Client: My target is the THUMP domain of a probable tRNA sulfurtransferase from Anoxybacillus flavithermus: HPVIEKLQEVFGIQSLSLALKTESDLQKIKEATLFFVKQFPYEGKTFKISARRADKQFPITTNELNYELGSYVLKNTTGLTVDVHHPDIDVRVEVRKEGTYITAYD

My starting design is a 74-residue minibinder: SLLARLEALRPELIRLYEQARRGRRVTVTFPLGDGELVFHASMRPGPISPRMRRRIERVDALARRFVEAYERAQ

How do they meet?

Consultant: The binder's second strand pairs with the target's backbone at Ser15, Ser17, Ala19 and Lys21. Its second helix covers target Leu16, Leu18, Phe35 and Phe36, and its Asp34 forms a salt bridge with target Lys28. All structures and outcomes here are computed, not measured. Each candidate is built on the running best, initially your starting design, and compared with it.

Client: Which direction does binding move with alanine in place of Leu62?

Consultant: Downward, by prediction. Leu62, on the second helix, rests against target Leu18 and Phe36, whereas alanine only grazes Leu18. Shortening it probably leaves that hydrophobic patch poorly covered, despite new contacts elsewhere.

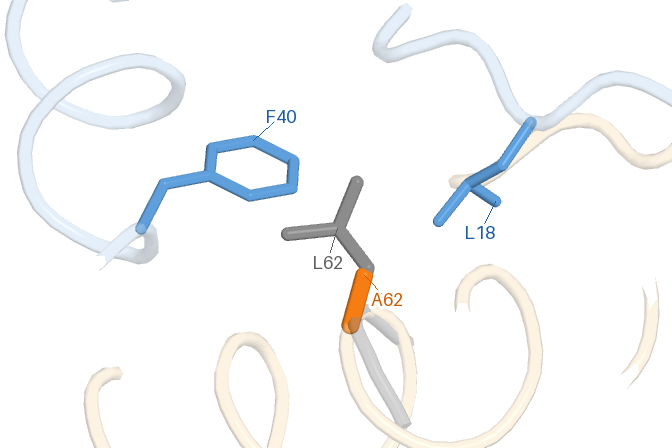
Alanine in place of Leu62 near target Leu18 and Phe40, with the old side chain gray, the new one orange and target residues blue. The close-ups each come from a single predicted structure, whose polar contacts are dashed; the text goes by what most predictions agree on, which may be fewer bonds.

Client: How would you classify the effect of methionine in place of Ser42?

Consultant: Predicted binding is unchanged. This strand position keeps its backbone hydrogen bonding to target Ser15 and extends it to Gln14. Such bonds need no particular side chain, which may explain the tolerance.

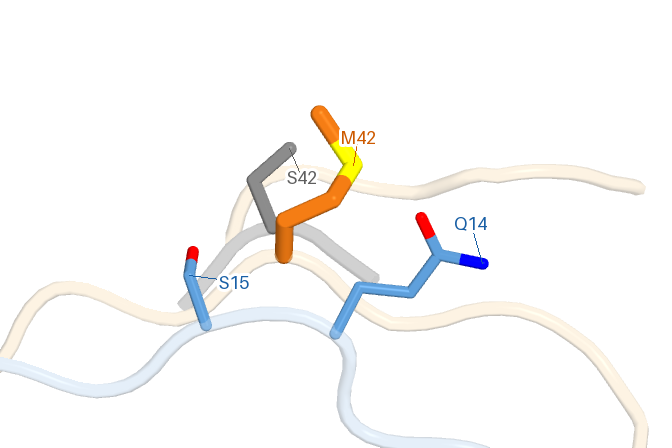
Methionine in place of Ser42, beside target Gln14 and Ser15.

Client: Is a candidate with valine in place of His40, histidine in place of Arg58 and valine in place of Leu62 worse than the running best?

Consultant: Yes, it is predicted to be worse. Position 40 keeps its backbone bond to target Ser17, but on the second helix, 58 loses its salt bridge to target Asp106 and 62 no longer reaches target Phe36. Either loss could matter; the swaps can't be separated here.

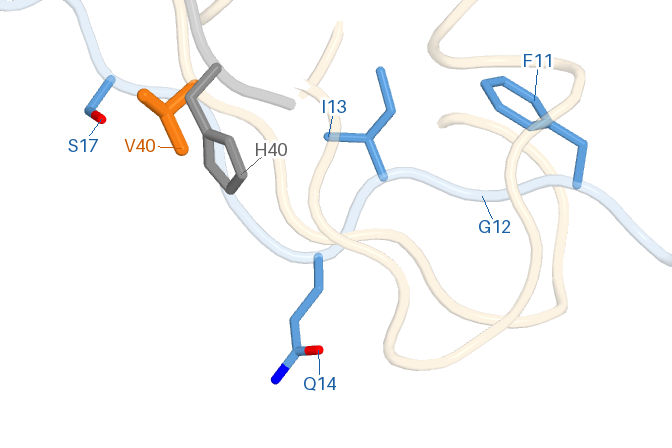
Valine in place of His40, with target Ser17 and Phe11 through Gln14.

Client: With phenylalanine in place of Ala63, does binding go down?

Consultant: Yes, modelled binding falls. From this second-helix position, both residues only skim target Leu18. The ring may be hard to accommodate, but the contacts don't explain the drop.

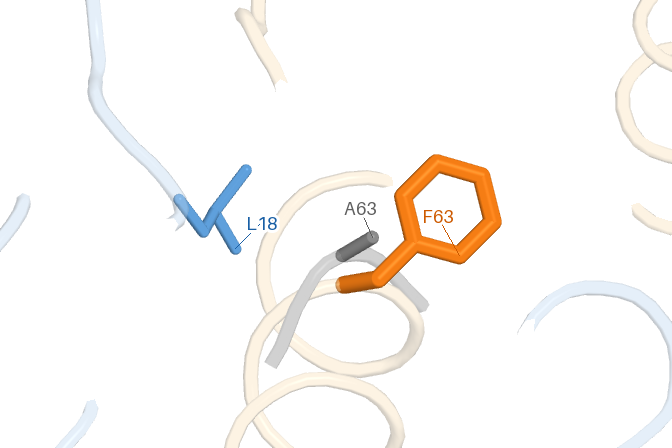
Phenylalanine in place of Ala63, near target Leu18.

Client: Which way does binding move with glutamine in place of Ile56?

Consultant: Downward, as computed. Both residues lie against target Leu16 from the second helix. A polar amide is probably a poorer partner for that leucine than isoleucine's hydrocarbon.

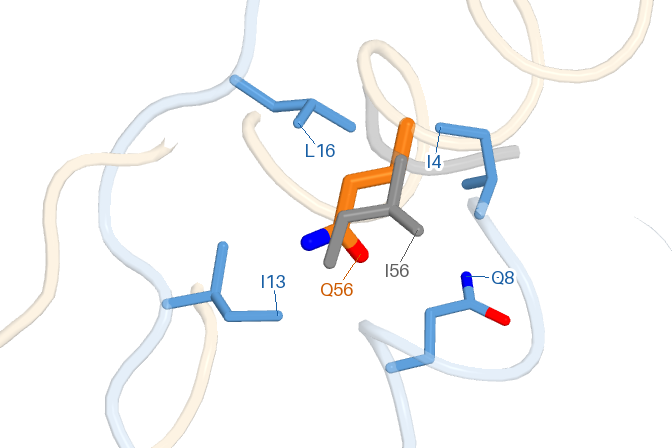
Glutamine in place of Ile56, with target Ile4, Gln8, Ile13 and Leu16.

Client: Is binding increased, decreased or unchanged with histidine in place of Ser42?

Consultant: Unchanged, in the prediction. Like methionine, histidine keeps the backbone pairing with target Ser15 and adds Gln14. Further hydrogen bonding to Ser15 brings no evident benefit.

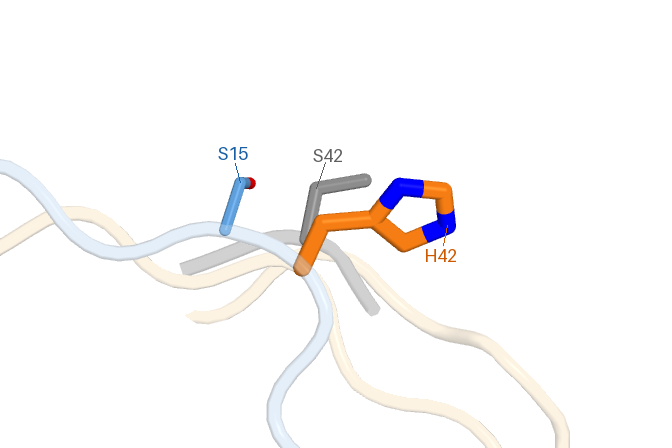
Histidine in place of Ser42, beside target Ser15.

Client: Is glutamate in place of Thr27 worse than the running best?

Consultant: No, they are expected to bind comparably. Neither residue at this first-strand position makes lasting contact with the target, so the new charge apparently has nothing there to engage.

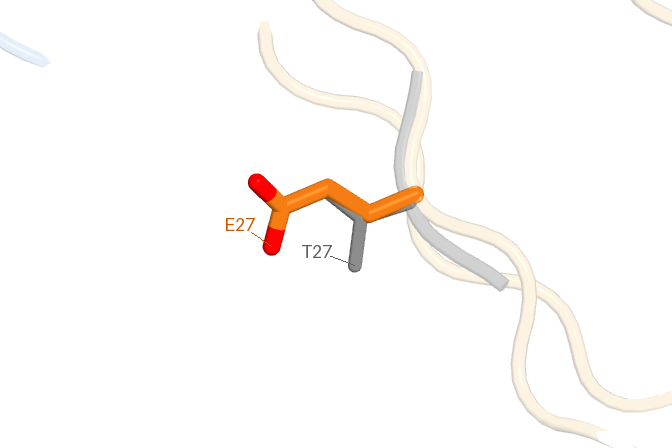
Glutamate in place of Thr27, with no target residue close enough to draw.

Client: Does binding drop with proline in place of Glu36?

Consultant: Yes, it is predicted to drop. Proline keeps a backbone bond to target Lys21 and meets Leu20. However, the salt bridge to target Lys28 disappears, and binder Val59 and Leu62 lose target Leu18 and Phe36 respectively. Proline's constrained backbone may distort the strand and shift the binder.

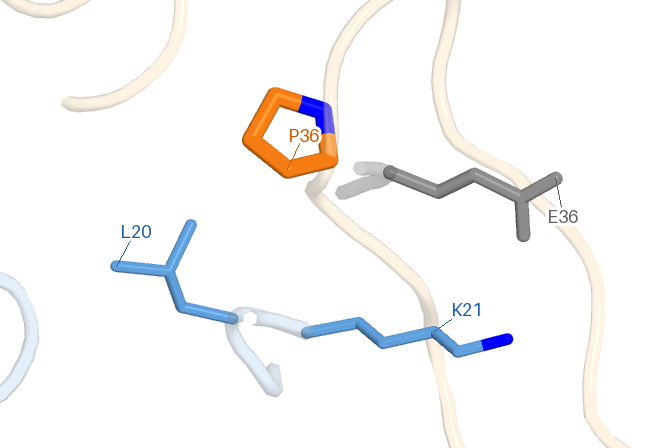
Proline in place of Glu36, beside target Leu20 and Lys21.

Client: Where does binding go with arginine in place of Gly35?

Consultant: Upward, by prediction. Glycine, early in the pairing strand, hardly reaches target Lys21, while arginine lies against target Leu20 and Ala32. Its long hydrocarbon stem plausibly covers that nonpolar surface. Next door, binder Glu36 trades its packing against target Lys21 for a salt bridge. This becomes the running best, and Arg35 is the only swap kept so far.

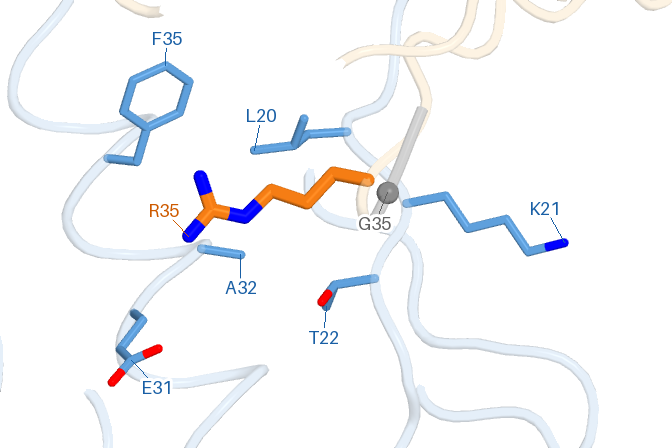
Arginine in place of Gly35, with target residues including Leu20, Lys21 and Ala32.

Client: How would you classify isoleucine in place of Leu37?

Consultant: Computed binding is unchanged. Both sit against target Leu18 from the pairing strand, and their similar size and greasiness seem to serve equally. Leu37 stays.

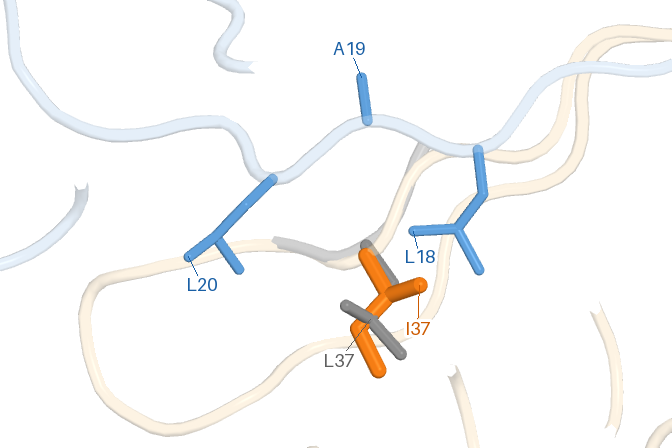
Isoleucine in place of Leu37, beside target Leu18, Ala19 and Leu20.

Client: Is alanine in place of His40 worse than the running best?

Consultant: No, they are comparable in the prediction. The backbone bond to target Ser17 survives, suggesting the histidine ring is dispensable, though some contacts shift elsewhere. This candidate isn't kept.

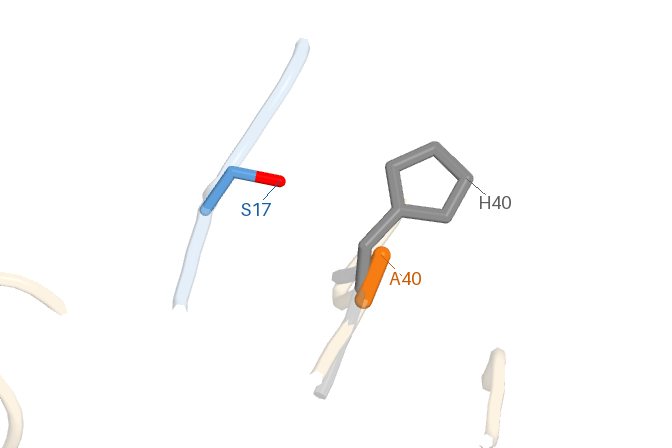
Alanine in place of His40, beside target Ser17.

Client: Does binding go down with leucine in place of Glu12?

Consultant: No, modelled binding stays level. Neither residue engages the target steadily from this spot on the first helix. Contacts rearrange elsewhere, with binder Leu62 exchanging target Phe36 for Phe40, to no net advantage.

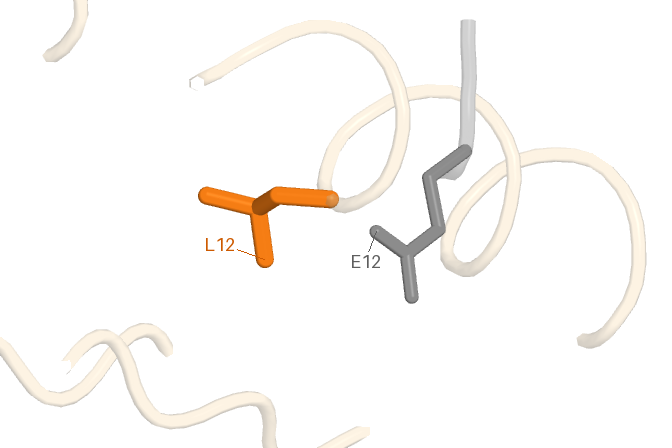
Leucine in place of Glu12, with no target residue near enough to show.

Client: Which direction does binding move with alanine in place of His40, glycine in place of Met43 and methionine in place of Phe66?

Consultant: Upward, as predicted. On the strand, Ala40 keeps the backbone bond to target Ser17, and Gly43 gives up methionine's packing against target Ile13. On the second helix, Met66 retains target Phe35 and Phe36 while exchanging Leu18 and Gln39 for Leu20. Binder Tyr17 and Arg55 also settle against target Leu16, and binder Leu62 against target Phe40.

Flexible methionine may fit the aromatic patch better, or glycine may let the strand relax. Ala40 alone is neutral, and neither other swap is isolated, so none gets individual credit. All three enter the running best.

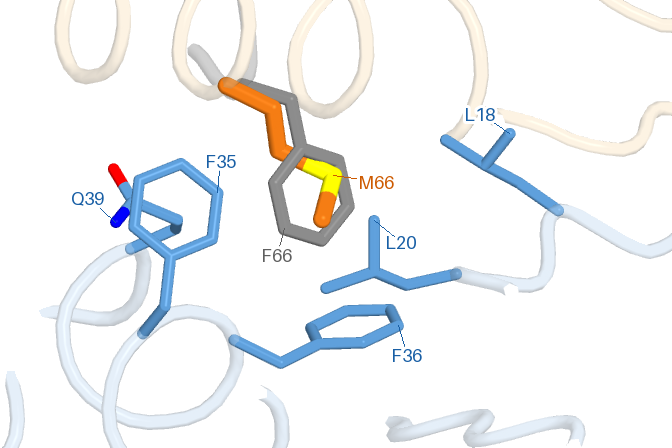
Methionine in place of Phe66, among target Leu18, Leu20, Phe35, Phe36 and Gln39.

Client: Is binding increased, decreased or unchanged with leucine in place of Glu57?

Consultant: Unchanged, as computed. Glu57, on the second helix, touches target Ile4, while leucine finds no stable partner. That contact appears to contribute little.

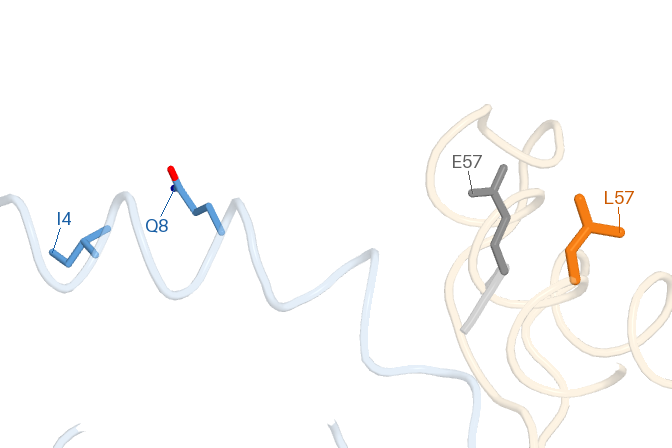
Leucine in place of Glu57, with target Ile4 and Gln8.

Client: Is valine in place of Ile14 worse than the running best?

Consultant: No, predicted binding is comparable. Ile14 leans on target Lys6 from the first helix. The shorter valine loses that contact, and binder Met66 picks up target Gln39. The running best stands.

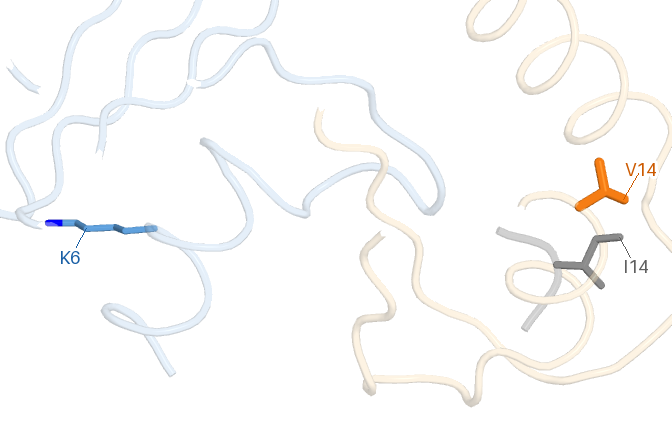
Valine in place of Ile14, near target Lys6.

Client: Does binding fall with alanine in place of Ile14?

Consultant: No, it is predicted to rise instead. Alanine also lets go of target Lys6, but valine does so without benefit, so that alone can't be the reason. Here binder Met52 gains contact with target Leu16. Perhaps the still smaller side chain lets the helices settle differently. Ala14 joins the running best.

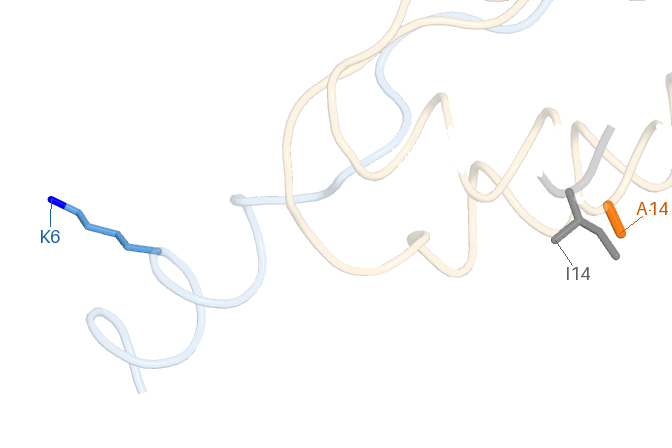
Alanine in place of Ile14, near target Lys6.

Client: Which way does binding move with glutamate in place of Ala40, tyrosine in place of Ala41 and valine in place of Arg55?

Consultant: Sharply downward, by prediction. On the strand, Glu40 keeps the backbone bond to target Ser17, and Tyr41 touches target Ser15 as well as Leu16. On the second helix, Val55 still meets target Leu16 but loses arginine's hydrogen bond to its backbone and the contact with target Tyr105. Binder Arg21, Ile48 and Met52 also part from target Gly12, Ile13 and Leu16 respectively. Crowding and the lost bond are both plausible causes.

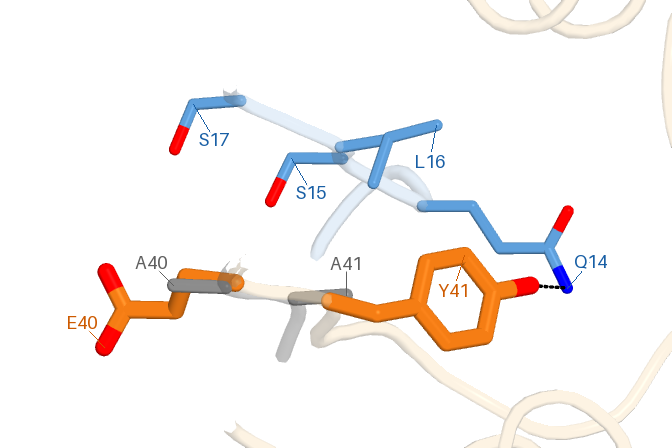
Glutamate in place of Ala40 and tyrosine in place of Ala41, along target Gln14 through Ser17.

Client: How would you classify histidine in place of Tyr70?

Consultant: Expected binding is unchanged. Near the end of the second helix, either ring only brushes target Phe35, so there is probably little to gain or lose.

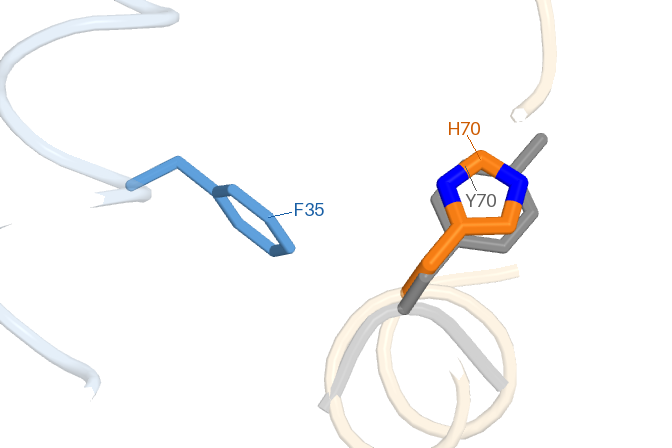
Histidine in place of Tyr70, near target Phe35.

Client: Is phenylalanine in place of Ala41 worse than the running best?

Consultant: Yes, it is modelled as worse. Phenylalanine still touches target Leu16, but binder Arg21, Ile48 and Met52 lose the same contacts as in the candidate containing Tyr41. That repetition suggests a large ring here pushes neighbouring parts of the binder off the target.

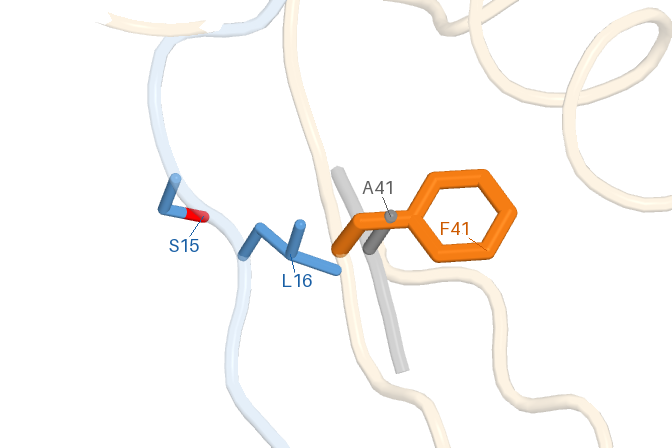
Phenylalanine in place of Ala41, beside target Ser15 and Leu16.

Client: Which design is best overall?

Consultant: The one carrying Ala14, Arg35, Ala40, Gly43 and Met66. It is predicted to bind far better than the start, and its interface is modelled with confidence. Its sequence is: SLLARLEALRPELARLYEQARRGRRVTVTFPLGDRELVFAASGRPGPISPRMRRRIERVDALARRMVEAYERAQ

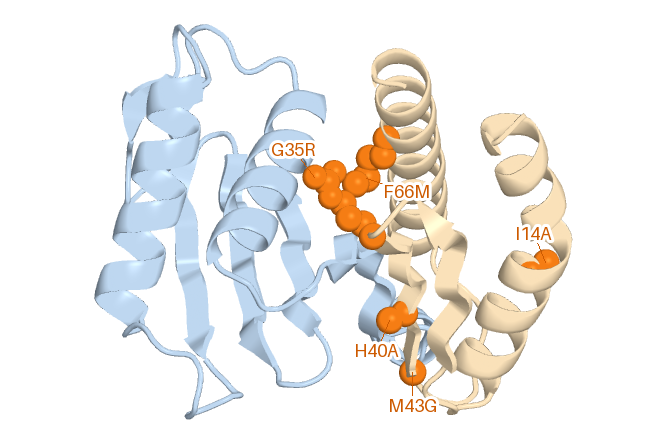
The final complex, with the target pale blue, the binder pale orange and side chains that differ from the start as orange spheres.

Client: What does this target want from a binder?

Consultant: The predictions favor a strand paired with the target's backbone from Gln14 to Lys21, with hydrophobic cover alongside. Binder Met52, Ile56 and Val59 cover target Leu16, while binder Leu37, Phe39 and Leu62 cover target Leu18. Leucine at 62 and methionine at 66 have the reach for the target's cluster of phenylalanines, and a long side chain at 35, here arginine, extends the cover to target Leu20 and Ala32.

Polar contacts border this core. Binder Asp34 and Glu36 pair with target Lys28 and Lys21, and binder Arg55 bonds to the backbone of target Leu16.

The predictions also favor small residues at binder positions 14 and 41, and tolerate the single swaps at 40 and 42, where the backbone does the pairing. They disfavor proline at 36, a polar side chain at 56, shortening Leu62, and bulky rings at 41 or 63.